The target is a DUF5753 domain-containing protein from Nocardiopsis.

Target sequence: MITGLLQTPEYARQTLTHPLVNRGAEWRTALARRLERQQILYRPGKRFVFVLTEAALRWPLCPPEVMALQMDRIASLSELAGVDIRIVPAHPPVPSGPLNGFTIYDDRLVTVEVFTGELALRDPKDISYSREIFDFFHEHALSGENTRSFLDGLAQEFRFRAQTDIP

Starting minibinder sequence: GKLRIIEVEIKFDGFEINITVVFDDDDDDDVAYIEINEKNDDYDVKKQVFLFKLDDNTVLLIIYVILYPKKGKGRVKDRIFVYKIKLN

Here is the predicted structure of the unmutated complex.
Amino acid sequence: MITGLLQTPEYARQTLTHPLVNRGAEWRTALARRLERQQILYRPGKRFVFVLTEAALRWPLCPPEVMALQMDRIASLSELAGVDIRIVPAHPPVPSGPLNGFTIYDDRLVTVEVFTGELALRDPKDISYSREIFDFFHEHALSGENTRSFLDGLAQEFRFRAQTDIP
Amino acid sequence: GKLRIIEVEIKFDGFEINITVVFDDDDDDDVAYIEINEKNDDYDVKKQVFLFKLDDNTVLLIIYVILYPKKGKGRVKDRIFVYKIKLN
Repeated sequence: MITGLLQTPEYARQTLTHPLVNRGAEWRTALARRLERQQILYRPGKRFVFVLTEAALRWPLCPPEVMALQMDRIASLSELAGVDIRIVPAHPPVPSGPLNGFTIYDDRLVTVEVFTGELALRDPKDISYSREIFDFFHEHALSGENTRSFLDGLAQEFRFRAQTDIP
Repeated sequence: GKLRIIEVEIKFDGFEINITVVFDDDDDDDVAYIEINEKNDDYDVKKQVFLFKLDDNTVLLIIYVILYPKKGKGRVKDRIFVYKIKLN
């Protein structure tokens, strides 16, 4: 699943309204907050590094027209001065795979989203280990114009599926 | 049901975009109209407008604007705008 800071409104809405996730909770307020938080990407003096897997980008969580716009959003955000987006392609295979997604906040916090909530890790050993894992995937990832070309290719692939009514 | 009108002016990347949303108080799925200021001929503008009723007097208006380069020299640009609007 694509991280919330990079989501389009429709991608975010579908992740918040899926029956397995929305157990009667108010999703409209959650949607607003998720989208409002994205404004942090435009703040000067902030740096963000995202490492995304090809598998997460390709998983058809949403209809292909939604997925295509989602690729366009990530490509657009990759142009922001404080935003570095990298993609681990499926080929050539990386010697290890990610067991889960996580977010590292400076040197003080790691968060992990699970189905039942969000884990907060503040132990320095957990933060240091998370940084080591992050650096491993970061070194194997596409960057810069290669990231944008990869996303443009995915967007075209999804747009083709939308035109031919292939899920 | 009573028709309501919300007008929003958005300035984004040299564009001025005027959006008028008309909806029925009893129906959250309703019609949006966009008025686009086309002072930049290098981009095609796509928009998505989402309107949700948060309570009897408050709506959530989300506007997603995407600028596609017409001649393939620029990069796609986009921005998300979120408004919580009190109805009178």

The structures and binding effects here are model predictions, and experiments might show otherwise.

How does F50P+F52L+Y64W, in binder strands 4 and 5, compare with the starting sequence, the first template?

Prediction: The variant is computed to be neutral, and the template stays. Proline gives up F50's packing on target P9 and E10, and leucine keeps target W27 and R28 but loses R13. The larger W64 adds target L69, which may offset these losses.

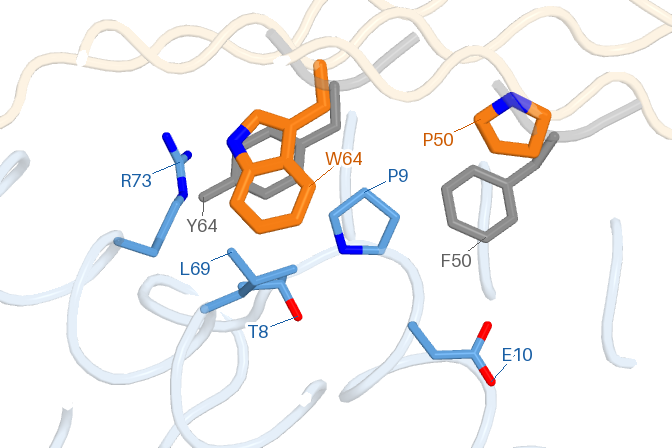
Y64W and F50P near target T8, P9, E10, L69 and R73, with old side chains gray, new ones orange and target residues blue. Dashes in these pictures mark polar contacts in a single prediction; the text follows the consensus of the predictions, so the two can differ.

What does I62Y+V76Y+I80W do, in strands 5 and 6 and the loop between them?

Prediction: It is predicted to destabilize the complex greatly and is dropped. Both template isoleucines lie against target P9 and L35, and V76 against target D72 and S76. The aromatic rings may be too bulky, but the variant cannot be placed reliably enough to tell.

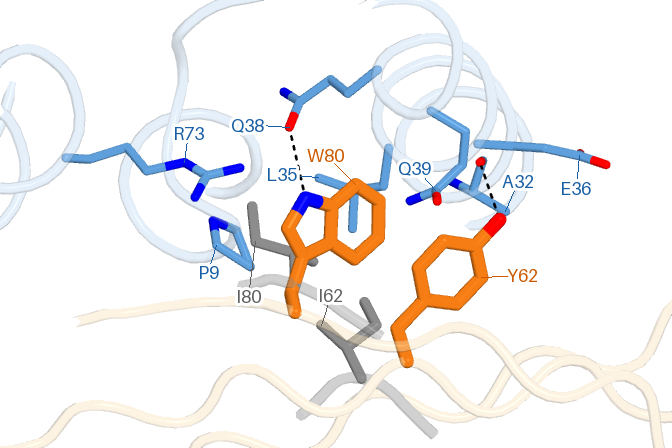
I80W and I62Y near target P9, L35 and R73.

How does F52Y+Y64N+V76I fare?

Prediction: This is a better predicted binder and becomes the template. Y52 keeps phenylalanine's packing on target R13, W27 and R28, adds L31 and, with its new hydroxyl, can hydrogen-bond to R13. The smaller N64 releases target T8 and R73 but keeps P9, while I76 touches only target D72. Binder Q48 gains a hydrogen bond to target E10. No mutation can be credited alone.

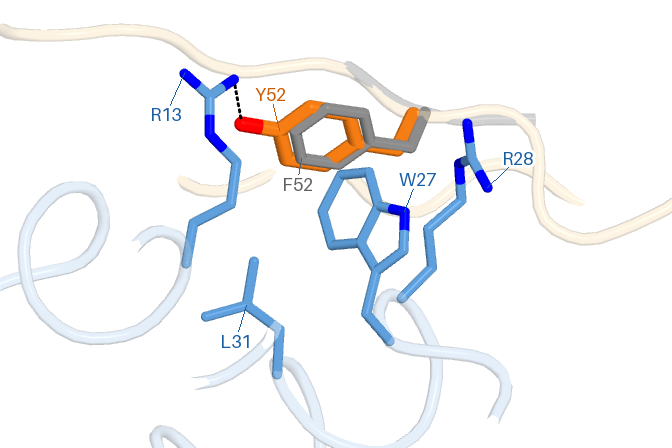
F52Y beside target R13, W27, R28 and L31.

What follows from R75H+D78N+R79G, in the loop and strand 6?

Prediction: The change is predicted to stabilize the complex and is carried forward. R75 formed salt bridges with target E79 and E145 but sat near the positive R148. Histidine hydrogen-bonds to target E79, presumably with less repulsion. N78 replaces a salt bridge to target R73 with hydrogen bonds, and G79 gives up target Q39 and Y42. Binder Y68 gains a hydrogen bond to target R159.

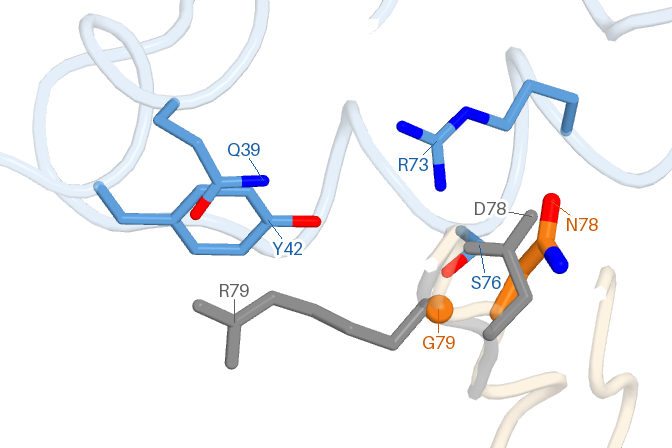
D78N and R79G near target Q39, Y42, R73 and S76.

What is the effect of F15V+D24E in strand 2, combined with L54Y in strand 4?

Prediction: The variant is predicted to be harmless but no improvement, so the template stands. Positions 15 and 24 make no lasting target contact. Y54 extends leucine's packing from target R28 to T29, and binder K84 gains a salt bridge to target E36, without net benefit.

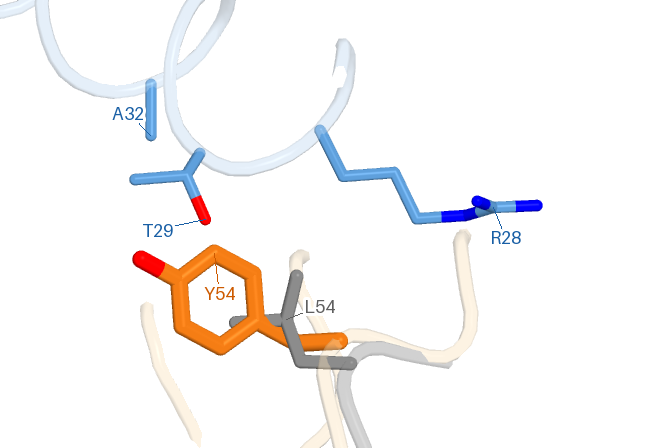
L54Y beside target R28, T29 and A32.

How does K11E+V22D+K39S, across strands 1 to 3, compare?

Prediction: It is superior by the score and becomes the template. None of these positions steadily touches the target before or after, so contacts do not explain the gain. The binder becomes more negative, which might suit the target's arginine-rich face.

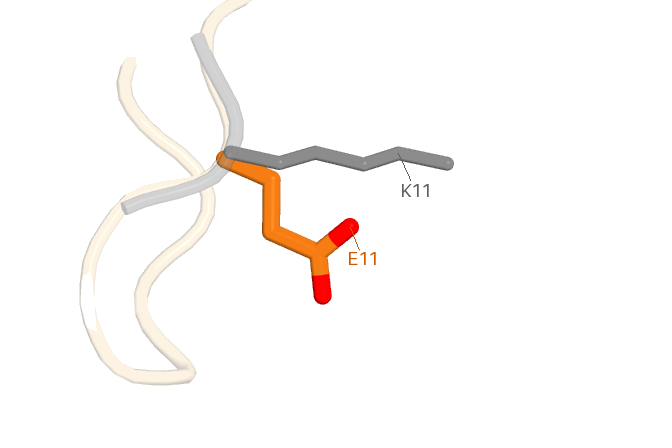
K11E, with no target residue close enough to draw.

What happens with D22A+N64Y+H75R?

Prediction: The combination is computed to be strongly unfavorable and is set aside. Y64 regains target T8 and R73, and R75 regains its salt bridges along with its proximity to target R148. Binder Q48, Y52 and Y68 lose their hydrogen bonds to target E10, R13 and R159, suggesting that the restored residues cost contacts elsewhere. A22, though away from the target, may also contribute.

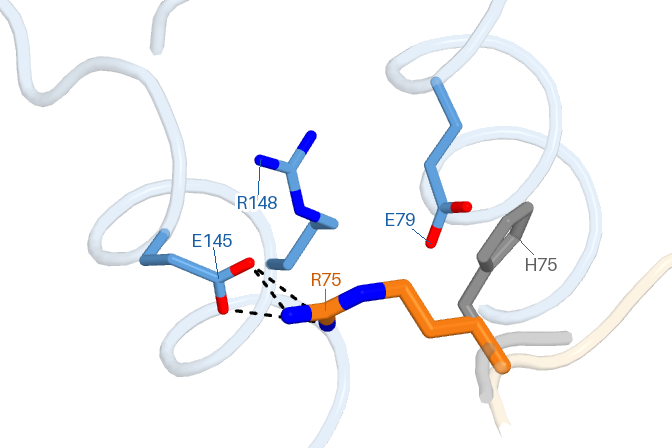
H75R beside target E79, E145 and R148.

Where does D29L+L60W+H75N rank?

Prediction: It is computed to be about equal to the template, which is retained. In strand 5, W60 spreads from target A32 to R28, T29 and R33, and N75 hydrogen-bonds to target E79 and R148. Loop residue 29 loses a faint touch on target R28. Binder Y52 and N78 lose hydrogen bonds to target R13 and R73, perhaps cancelling the gains.

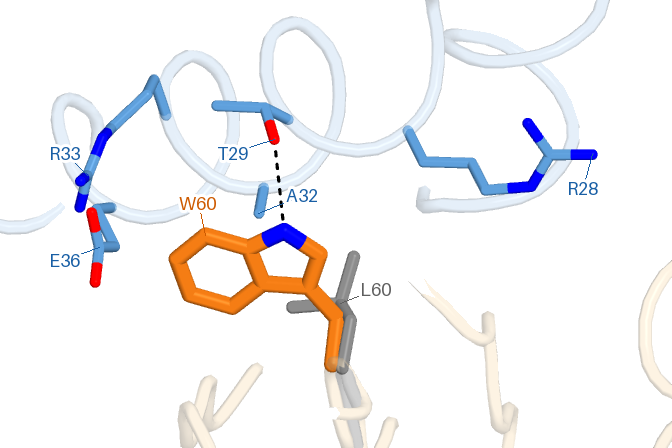
L60W near target R28, T29, A32, R33 and E36.

What does F50N+Y52V+N78T do?

Prediction: This poorer predicted binder is not kept. N50 only grazes the target where phenylalanine covered P9 and E10. V52 retains target R28 but loses R13, W27 and L31. T78 still hydrogen-bonds to target R73 and S76, so the missing rings are the likelier cause.

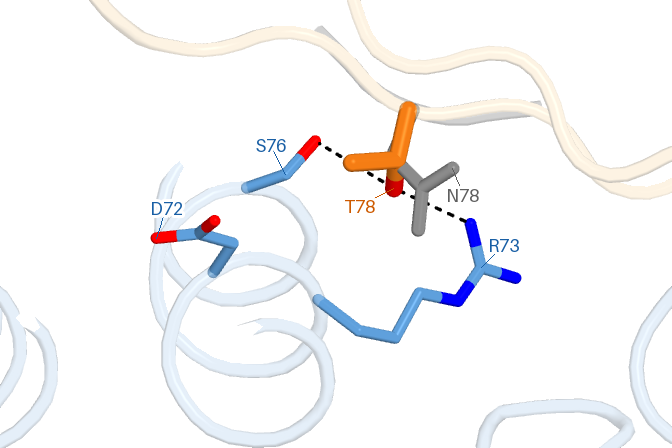
N78T beside target D72, R73 and S76.

How does I62Q+I80Y+K84T, in strands 5 and 6, perform?

Prediction: It is predicted to be very harmful and is discarded. No dependable binding arrangement emerges. A polar amide and a bulky ring plausibly fit target P9 and L35 less well than the isoleucines, while K84 had only brushed target A32 and E36.

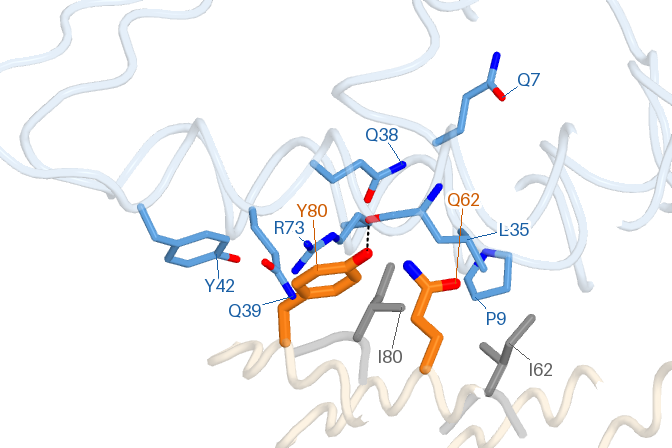
I80Y and I62Q near target P9, L35 and R73.

What results from F50D+Y68L+I76T?

Prediction: The variant is far inferior by the score, leaving the template in place. D50 loses target P9 and E10, and its charge may repel the latter. In strand 5, L68 lacks tyrosine's hydroxyl and loses the hydrogen bonds to target D72 and R159. T76 still rests on target D72.

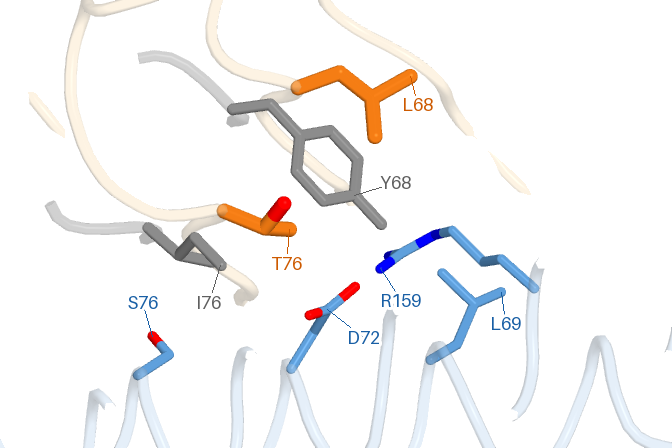
I76T and Y68L near target L69, D72, S76 and R159.

How does K53Q+L54Y+I76L compare?

Prediction: It is computed to be unfavorable and is not adopted. In strand 4, Q53 forms a backbone hydrogen bond with target R28, which lysine scarcely reached. Y54 adds target T29, and L76 adds target S76. These extra contacts do not explain the decline.

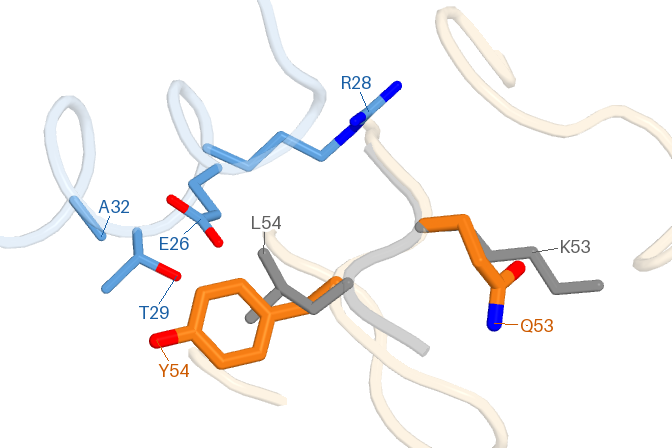
L54Y and K53Q near target E26, R28, T29 and A32.

What is the effect of D29Y+N78Q+I80Y?

Prediction: A much poorer predicted binder results, and the template stays. Position 29 remains peripheral, and Q78 still hydrogen-bonds to target R73 and S76. Y80 keeps isoleucine's partners and adds target T8, but binder Y52 loses its bond to target R13. The larger ring may disturb the fit.

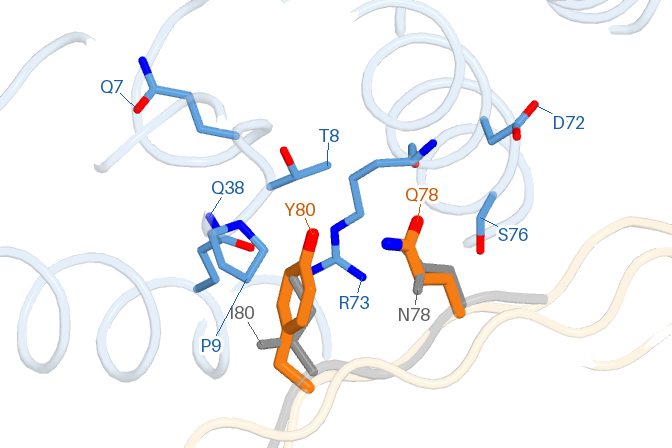
I80Y and N78Q near target T8, P9, R73 and S76.

What does F50K+G79Y+I80D do?

Prediction: It is predicted to destabilize the complex severely and is dropped. K50 and D80 form salt bridges with target E10 and R73, and Y79 meets target S76. However, position 50 loses target P9, position 80 loses target L35, and the binder shifts. Charge pairs appear a poor substitute for nonpolar packing here.

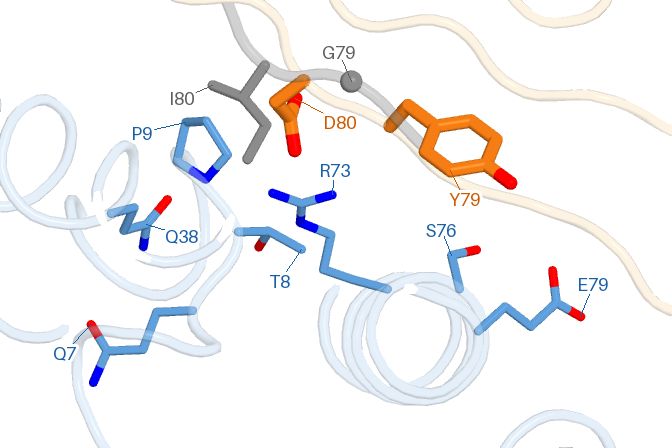
I80D and G79Y near target P9, R73 and S76.

How does D29Y+K53Y+I62M fare?

Prediction: It is predicted to be harmful and is not kept. Both tyrosines have little or no target contact. M62 holds target L31 and L35 but loses P9, suggesting that branched isoleucine fills this site better.

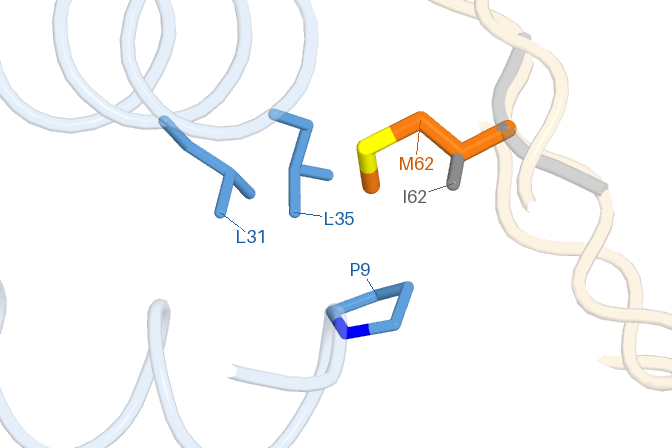
I62M beside target P9, L31 and L35.

The best design, a far better predicted binder than the start, carries K11E+V22D+K39S+F52Y+Y64N+R75H+V76I+D78N+R79G.

Final sequence: GKLRIIEVEIEFDGFEINITVDFDDDDDDDVAYIEINESNDDYDVKKQVFLYKLDDNTVLLIINVILYPKKGKGHIKNGIFVYKIKLN

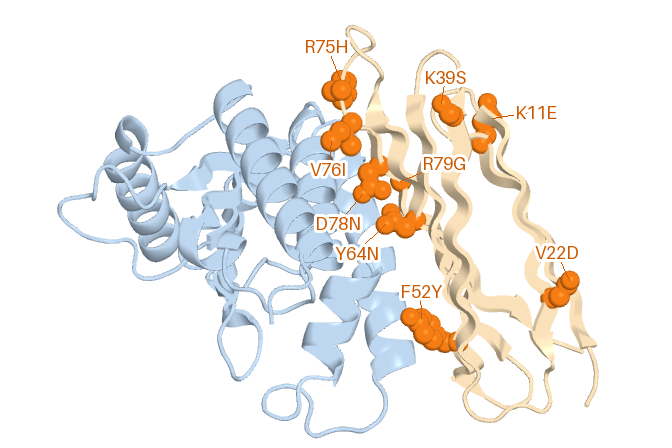
The final complex, with the target pale blue, the binder pale orange and the changed side chains as orange spheres.

The predictions favor a binder whose strands lay nonpolar side chains across the target's helices, although mutations always came in groups and single preferences are inferred. At the center, I62 and I80 cover target P9 and L35. Every variant replacing either ranked lower, so aromatic, polar and charged residues are best avoided there. Beside them, F50 covers target P9 and E10, though its loss was tolerated once, alongside W64.

Around this core, the predictions favor tyrosine at 52, for target R13, W27, R28 and L31, and at 68, for target D72 and R159. They also favor a small polar residue at 64, isoleucine at 76, asparagine at 78 facing target R73, and histidine or asparagine rather than arginine at 75, near target R148. Extra bulk at 54 or 60 brings no computed gain, and salt bridges that displace nonpolar packing are best avoided.